Student: The target is a 2'-5' RNA ligase family protein from Eubacteriales, with this sequence: MKCYLVALFDKEDYYKIEKIQRDISKKYKIYRNLPMLHITLEVIEDPNINKLEEVIEKIIKPYKKFKVEINGAICFDPPYKSVNLKIENKGYIMRLARIINDTLKLHGFKVRENIENWDLHVSLANTNFASREWSAKEYISACSNLKGAGMHEMAKIDRIEIWKPINNKKEMVIKSFPLKEF

The starting minibinder is: DSYVFRVLTRSQAEILVLALEEELKEAGVSGRRRRAAAIRILDRMSRRELRELLTYERWDNHF

Predicted structure:
Amino acid sequence: MKCYLVALFDKEDYYKIEKIQRDISKKYKIYRNLPMLHITLEVIEDPNINKLEEVIEKIIKPYKKFKVEINGAICFDPPYKSVNLKIENKGYIMRLARIINDTLKLHGFKVRENIENWDLHVSLANTNFASREWSAKEYISACSNLKGAGMHEMAKIDRIEIWKPINNKKEMVIKSFPLKEF
Amino acid sequence: DSYVFRVLTRSQAEILVLALEEELKEAGVSGRRRRAAAIRILDRMSRRELRELLTYERWDNHF
């Protein structure tokens, strides 16, 4: 079983981004239930869950709430047809993702390679949970419209979570690590 | 159309075929045979197994 380490937005920024997600989903009839917005920081193959929780807790403990830079859109080609907000891979999120990857490797976890080349993003529409086959033309239109909006904003991350790959908001969360205030 | 393409959307089935082709490549299966072999493997899976496998691939949709 794969586990996912994700960064999650505070309530105010979550609602702002969710409105965009909802507008896309309504226009193209993508989702019956909106998937939870997140930034994937790491993917871990078949981990010992208790050991993973312990290592992540130690890494996260000194971290406080931080901001990420949303800068336009990034879209992934068919068959994925995902339309995403681009997150700049720099600053606190880059350093956090790097130390998580390095530390998990040292503890023998099977994790992703070449993290400096990762395209950090927030998925607004994708094929995996889509309720229907949306066309390549629809995907191109959604991607172009998101790029045209030119969104460039800071958004606040208030927690890190470990998720299992289940499309159920209550059952997918293995552990939540709230970040402290400054 | 094969079973996997009937129970999933075309794009969902293609995501799974691509994932299995990469595993078959690592196992030494020739490029000419990978797609057919991937589809045969997927066609033997239950609907539940296919949906679970698709969930695994959701989080790795970009390399």

The structures and binding effects discussed here are computed predictions, not measurements.

What does the first round, Phe63→Leu in the binder's terminal loop, do?

Tutor: It scores below the starting design. Phe63 only grazes the target's Arg112, yet with leucine the binder cannot be placed reliably. So light a contact doesn't explain the loss.

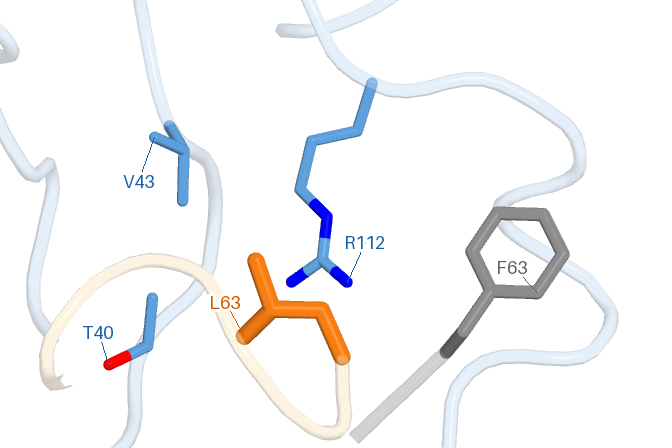
Phe63→Leu near the target's Thr40, Val43 and Arg112, with the old side chain gray, the new one orange and target residues blue. In every panel, a dashed line is a polar contact in that particular model; the description keeps to bonds found in a majority of the models.

Student: And Phe63→Gln?

Tutor: The calculation disfavors it too, and the binding position is again uncertain. Neither an aliphatic nor a polar side chain replaces the ring here, so its shape may matter.

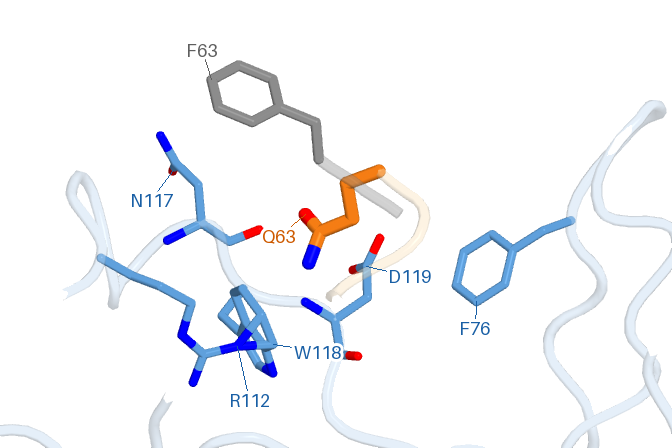
Phe63→Gln near the target's Phe76, Arg112 and Trp118.

Student: What about Arg10→Asn with Ser11→Asp, in the binder's second helix?

Tutor: The pair underperforms in silico. Both original residues hydrogen-bond to the target's Glu133, Arg10 through its backbone. Asn10 has no lasting contact, and the binder shifts. Asp11 forms a salt bridge with the target's Lys81 but brings negative charge near Glu133. Repulsion may contribute, though the substitutions can't be separated.

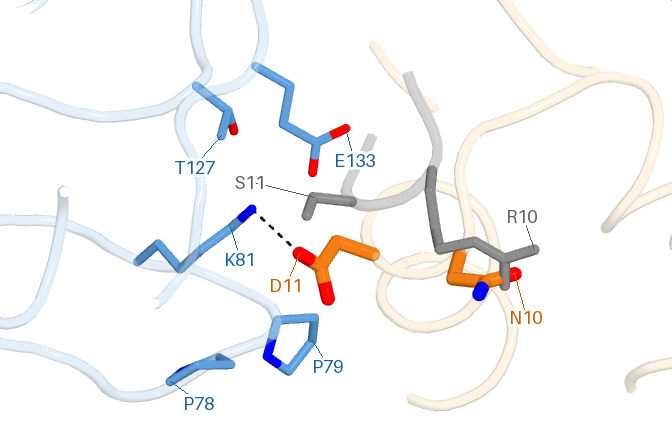
Arg10→Asn and Ser11→Asp near the target's Pro79, Lys81 and Glu133.

Student: How does Trp59→His, in the fourth helix, fare alongside Phe63→Leu?

Tutor: Together they score below the parent sequence, still the starting design. Trp59 brushes the target's Tyr4, while His59 brushes Phe76 and His121, and Leu63 makes only glancing contacts. Leu63 was already disfavored alone, so histidine's effect is unclear.

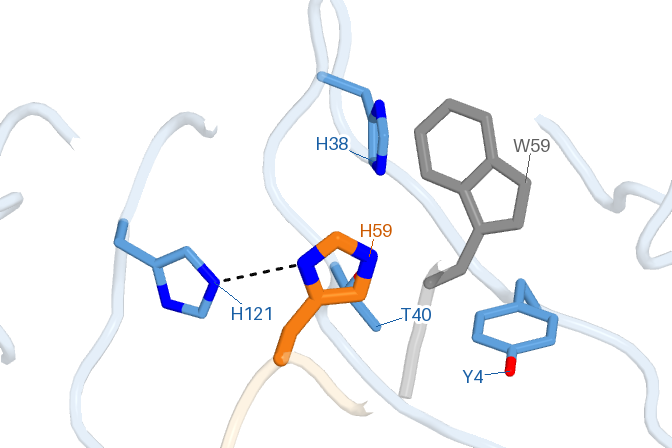
Trp59→His near the target's Tyr4, His38 and His121.

Student: What happens with Ser11→Tyr?

Tutor: It is predicted to destabilize the complex greatly, leaving no dependable placement. Ser11 lies against the target's Pro79 and hydrogen-bonds to Lys81 and Glu133. Tyrosine also has a hydroxyl, but its bulky ring probably holds it too far out for those bonds.

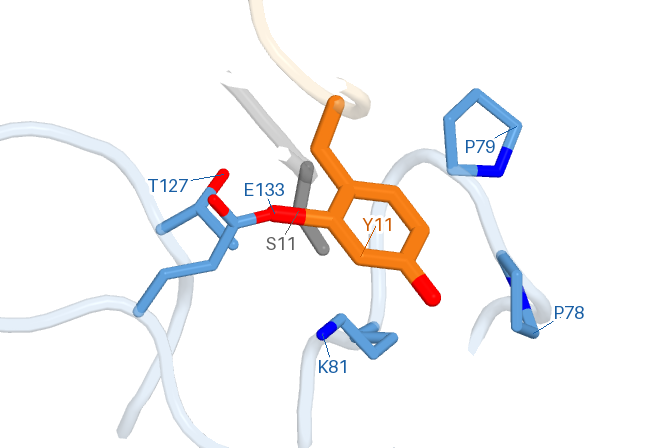
Ser11→Tyr near the target's Pro79, Lys81 and Glu133.

Student: And Arg58→Ala, in the fourth helix?

Tutor: That outperforms the parent sequence in silico and is carried forward. Arg58 rests on the target's Phe129, whereas Ala58 meets both Phe129 and Asn128. The binder's Trp59 gains contact with the target's Pro165 and Met172, plus a backbone hydrogen bond to Thr40. A short side chain may let the helix settle closer.

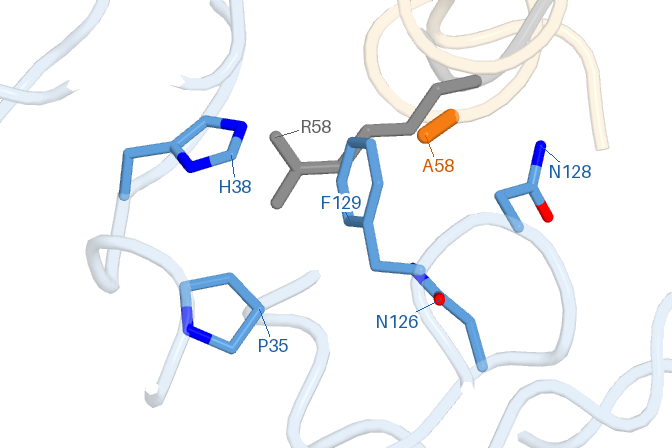
Arg58→Ala near the target's Asn128 and Phe129.

Student: What does Phe63→Met do on that background?

Tutor: It scores about level with the parent sequence, which stays. Phe63 now leans on the target's Phe76, and methionine holds no persistent contact, so that ring pairing seems to contribute little.

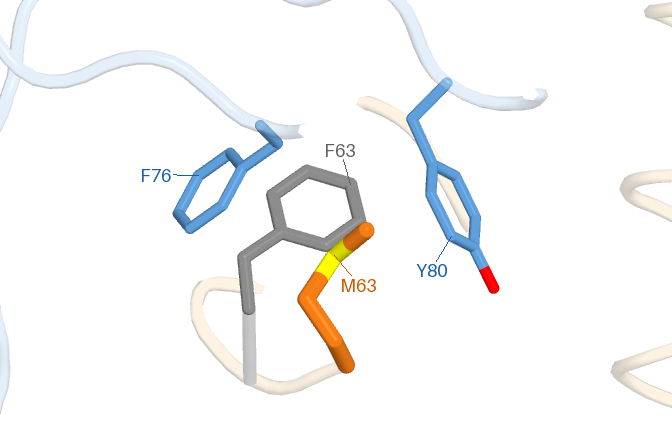
Phe63→Met near the target's Phe76 and Tyr80.

Student: What about Glu57→Val with Trp59→Leu, both in the fourth helix?

Tutor: The calculation strongly disfavors them. Glu57 skims the target's Asn128, while Val57 has no regular partner. Leu59 keeps the target's Tyr4, Phe129 and Pro165 but loses tryptophan's reach to His38, Trp163 and Met172. The binder's Leu54 also gives up its backbone hydrogen bond to Asn128.

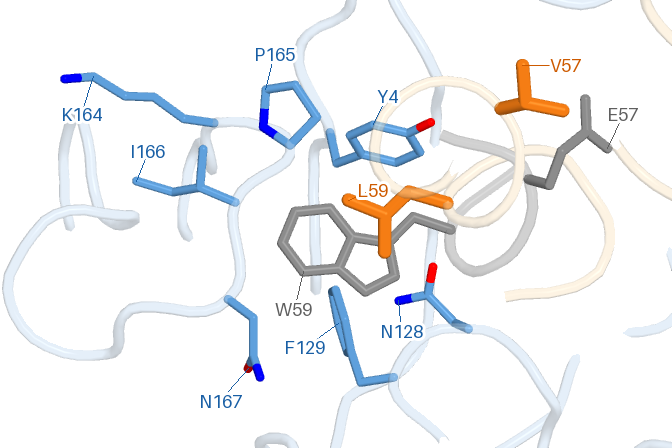
Glu57→Val and Trp59→Leu near the target's Tyr4, Asn128, Phe129 and Pro165.

Student: And Trp59→Leu alone?

Tutor: The prediction is essentially unchanged, so Trp59 stays. Leucine covers the target's Tyr4, His38, Trp163 and Pro165, apparently enough of this largely hydrophobic patch. That implicates Val57 in the previous loss, alone or in combination, perhaps because its branched side chain suits a helix poorly.

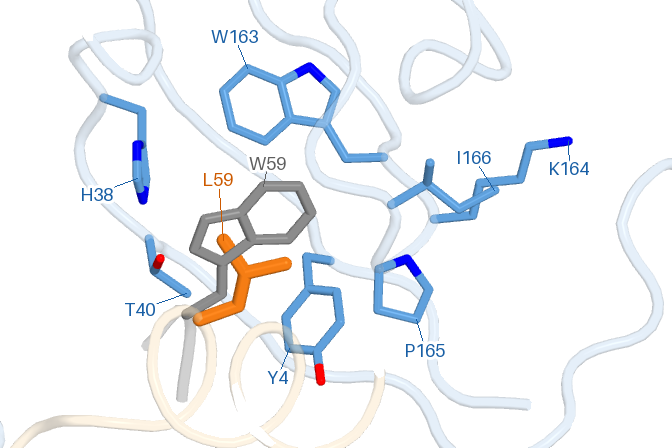
Trp59→Leu near the target's Tyr4, His38, Trp163 and Pro165.

Student: How does His62→Gly, in the terminal loop, turn out?

Tutor: It scores far above the parent sequence and takes its place. His62 only grazes the target's Arg112, but Gly62 makes a backbone hydrogen bond to His121, on a strand. The binder's Trp59 trades its Thr40 bond for bonds to Tyr4 and the Ile166 backbone, and the binder's Asn61 meets Tyr80. Glycine's small size and flexibility probably let the tail fit against the target.

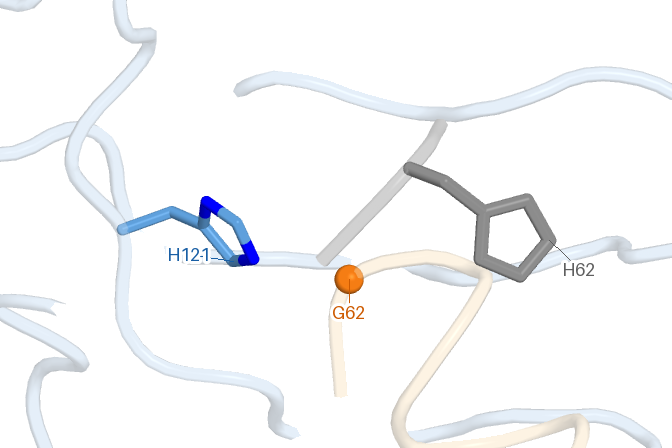
His62→Gly beside the target's His121.

Student: And Asn61→Ala, at the end of the fourth helix?

Tutor: It underperforms badly in silico. Ala61 gains a backbone hydrogen bond to the target's His121 but loses asparagine's contact with Tyr80, and the binder's Trp59 loses its bonds to Tyr4 and Ile166. Asparagine often shapes helix ends, so it may help position the tail.

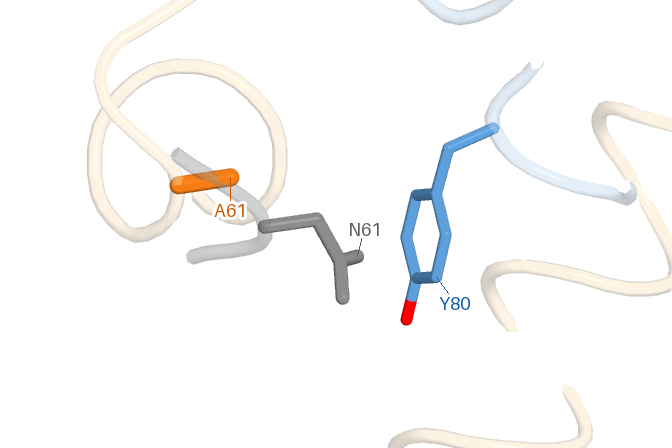
Asn61→Ala beside the target's Tyr80.

Student: What comes of Trp59→Tyr with Gly62→Thr?

Tutor: A large destabilization is predicted. Tyr59 covers much the same patch as tryptophan, without its hydrogen bonds. Thr62 loses the bond to the target's His121, and the binder's Phe63 leaves the target's Pro35 and His38. Threonine may distort the tail, but either substitution could be responsible.

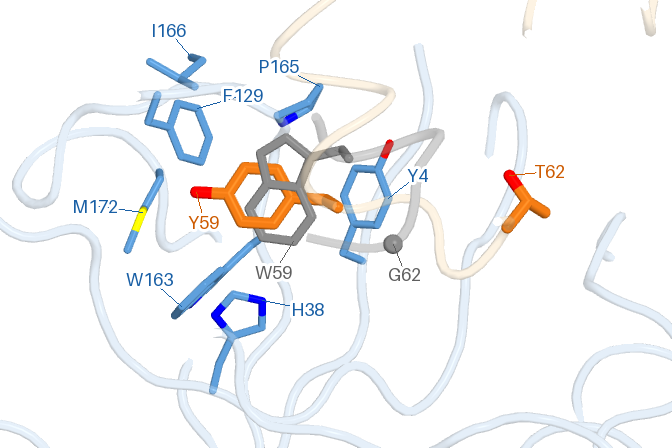
Trp59→Tyr and Gly62→Thr, with the target's Tyr4, His38, Trp163 and Pro165.

Student: And Leu18→Val, in the second helix, with Gly62→Ala?

Tutor: This pair scores far below the parent sequence. Leu18 rests on the target's Pro79, while the shorter valine merely brushes Tyr80. Ala62 lacks the backbone bond to the target's His121. With both anchors disturbed, neither substitution can take sole blame.

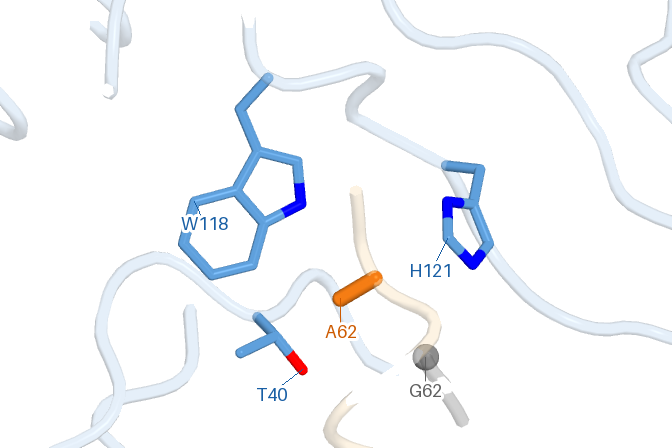
Gly62→Ala near the target's Thr40, Trp118 and His121.

Student: What about Gly62→Asn?

Tutor: It is disfavored by the calculation. Asn62 keeps the bond to the target's His121 and adds contact with Phe76, but the binder's Asn61 leaves Tyr80 and Trp59 loses its bonds to Tyr4 and Ile166. The His121 bond alone seems insufficient, and a side chain here may displace its neighbors.

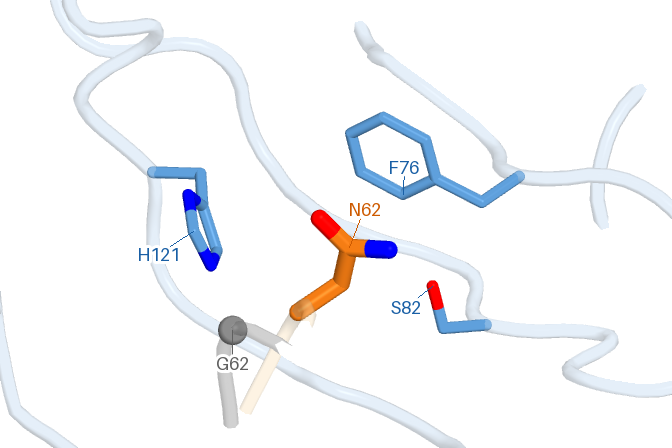
Gly62→Asn near the target's Phe76, Ser82 and His121.

Student: How does Ile15→Lys fare, in the second helix?

Tutor: It falls far below the parent sequence in silico, with no reliable binding position. Ile15 nestles against the target's Pro79, Tyr80 and Thr127, a mostly nonpolar spot where a charge would probably be costly to bury.

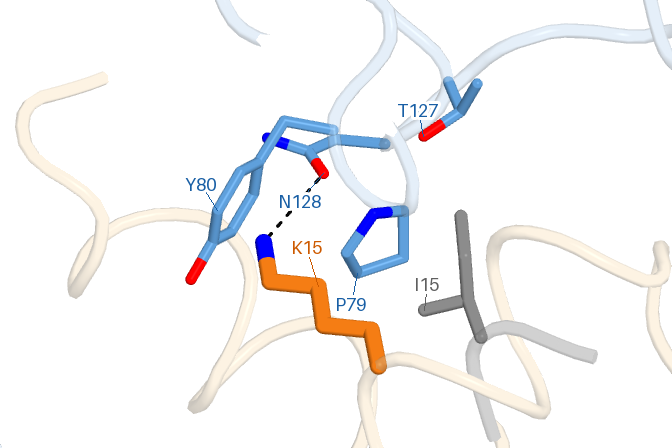
Ile15→Lys near the target's Pro79, Tyr80 and Thr127.

Student: And Ile15→Thr?

Tutor: It too is strongly disfavored, and the placement is again uncertain. Threonine is uncharged and branched like isoleucine, but smaller and polar. Together, these rounds suggest that the site needs hydrophobic bulk.

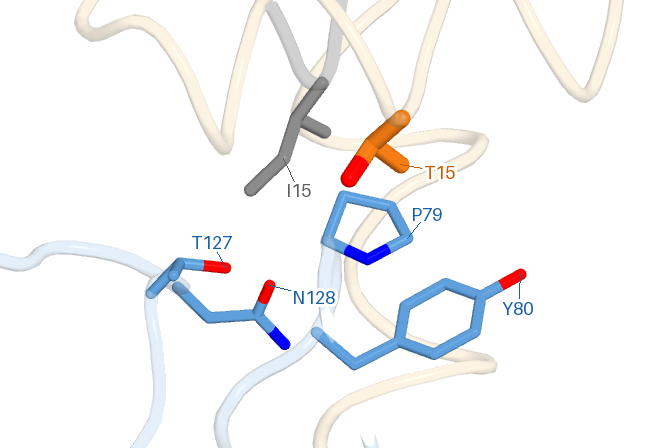
Ile15→Thr near the target's Pro79, Tyr80 and Thr127.

Student: What does Tyr56→Trp do, in the fourth helix?

Tutor: It is predicted to destabilize the complex. Tyr56 lies against the target's Pro165, and Trp56 exchanges that contact for a backbone hydrogen bond to Tyr4. The larger ring may fit poorly.

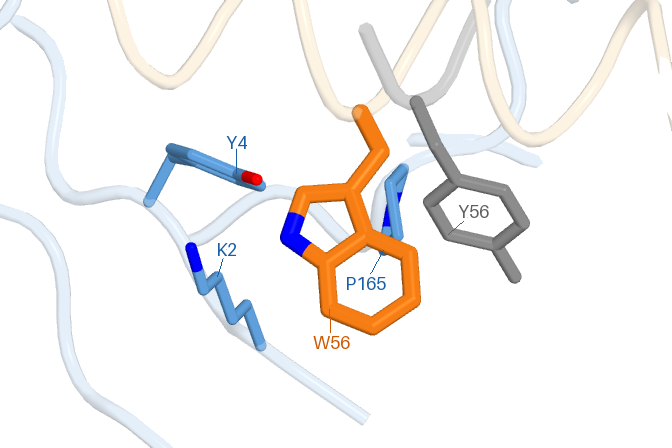
Tyr56→Trp near the target's Lys2, Tyr4 and Pro165.

Student: And Tyr56→Glu with Trp59→Phe?

Tutor: They score above the parent sequence and are kept. Glu56 lies against the target's Lys2 instead of Pro165. Phe59 lacks tryptophan's hydrogen bonds but contacts the target's Tyr4, Phe129, Trp163 and Pro165 through Asn167. The binder's Asp60 now pairs with Lys2 and hydrogen-bonds to Tyr4, while Asn61 trades Tyr80 for a backbone bond to His121. Charge complementarity and ring fit could both help, and neither substitution is isolated.

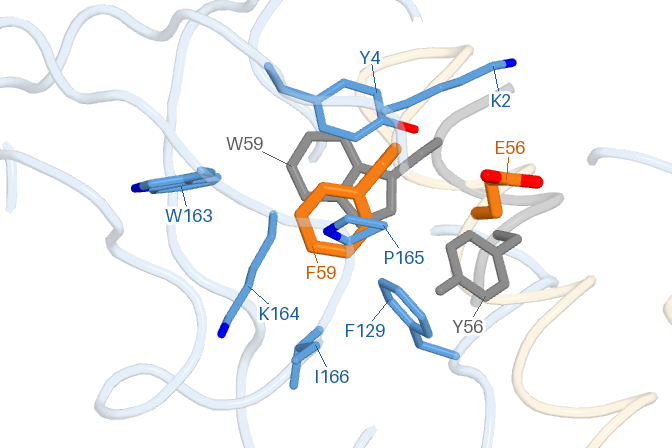
Tyr56→Glu and Trp59→Phe near the target's Lys2, Tyr4, Trp163 and Pro165.

Student: Which design comes out best overall?

Tutor: That one, carrying Tyr56→Glu, Arg58→Ala, Trp59→Phe and His62→Gly. It scores far above the start, and its interface is predicted with confidence: DSYVFRVLTRSQAEILVLALEEELKEAGVSGRRRRAAAIRILDRMSRRELRELLTEEAFDNGF

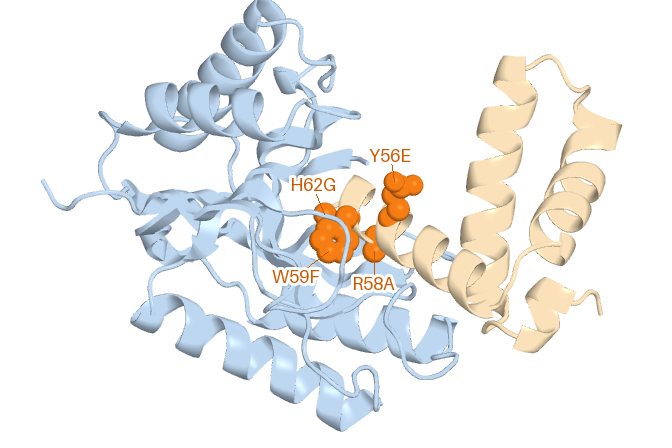
The final complex, with the target pale blue, the binder pale orange and side chains that differ from the start as orange spheres.

Student: So what does this target want from a binder?

Tutor: The predictions favor two gripping regions. In the binder's second helix, small, polar Ser11 bonds to the target's Lys81 and Glu133, Gln12 bonds to the backbone of its Thr127 to Ala130 loop, and hydrophobic Ile15 and Leu18 cover Pro79.

In the fourth helix, they favor a small residue at 58 against the target's Asn128 and Phe129, and a sizable hydrophobic one at 59 against Tyr4, Trp163 and Pro165. Acidic residues at 56 and 60 plausibly suit the target's Lys2. In the tail, Asn61 and Gly62 offer their backbones to the target's His121, and Phe63 settles against Pro35, His38 and Phe129.

The calculations argue against bulk at binder position 11, polarity or charge at 15, tryptophan at 56, alanine at 61 and the side chains tried at 62. Less certainly, since each comes paired with another substitution, they discourage aspartate at 11 and valine at 18 or 57.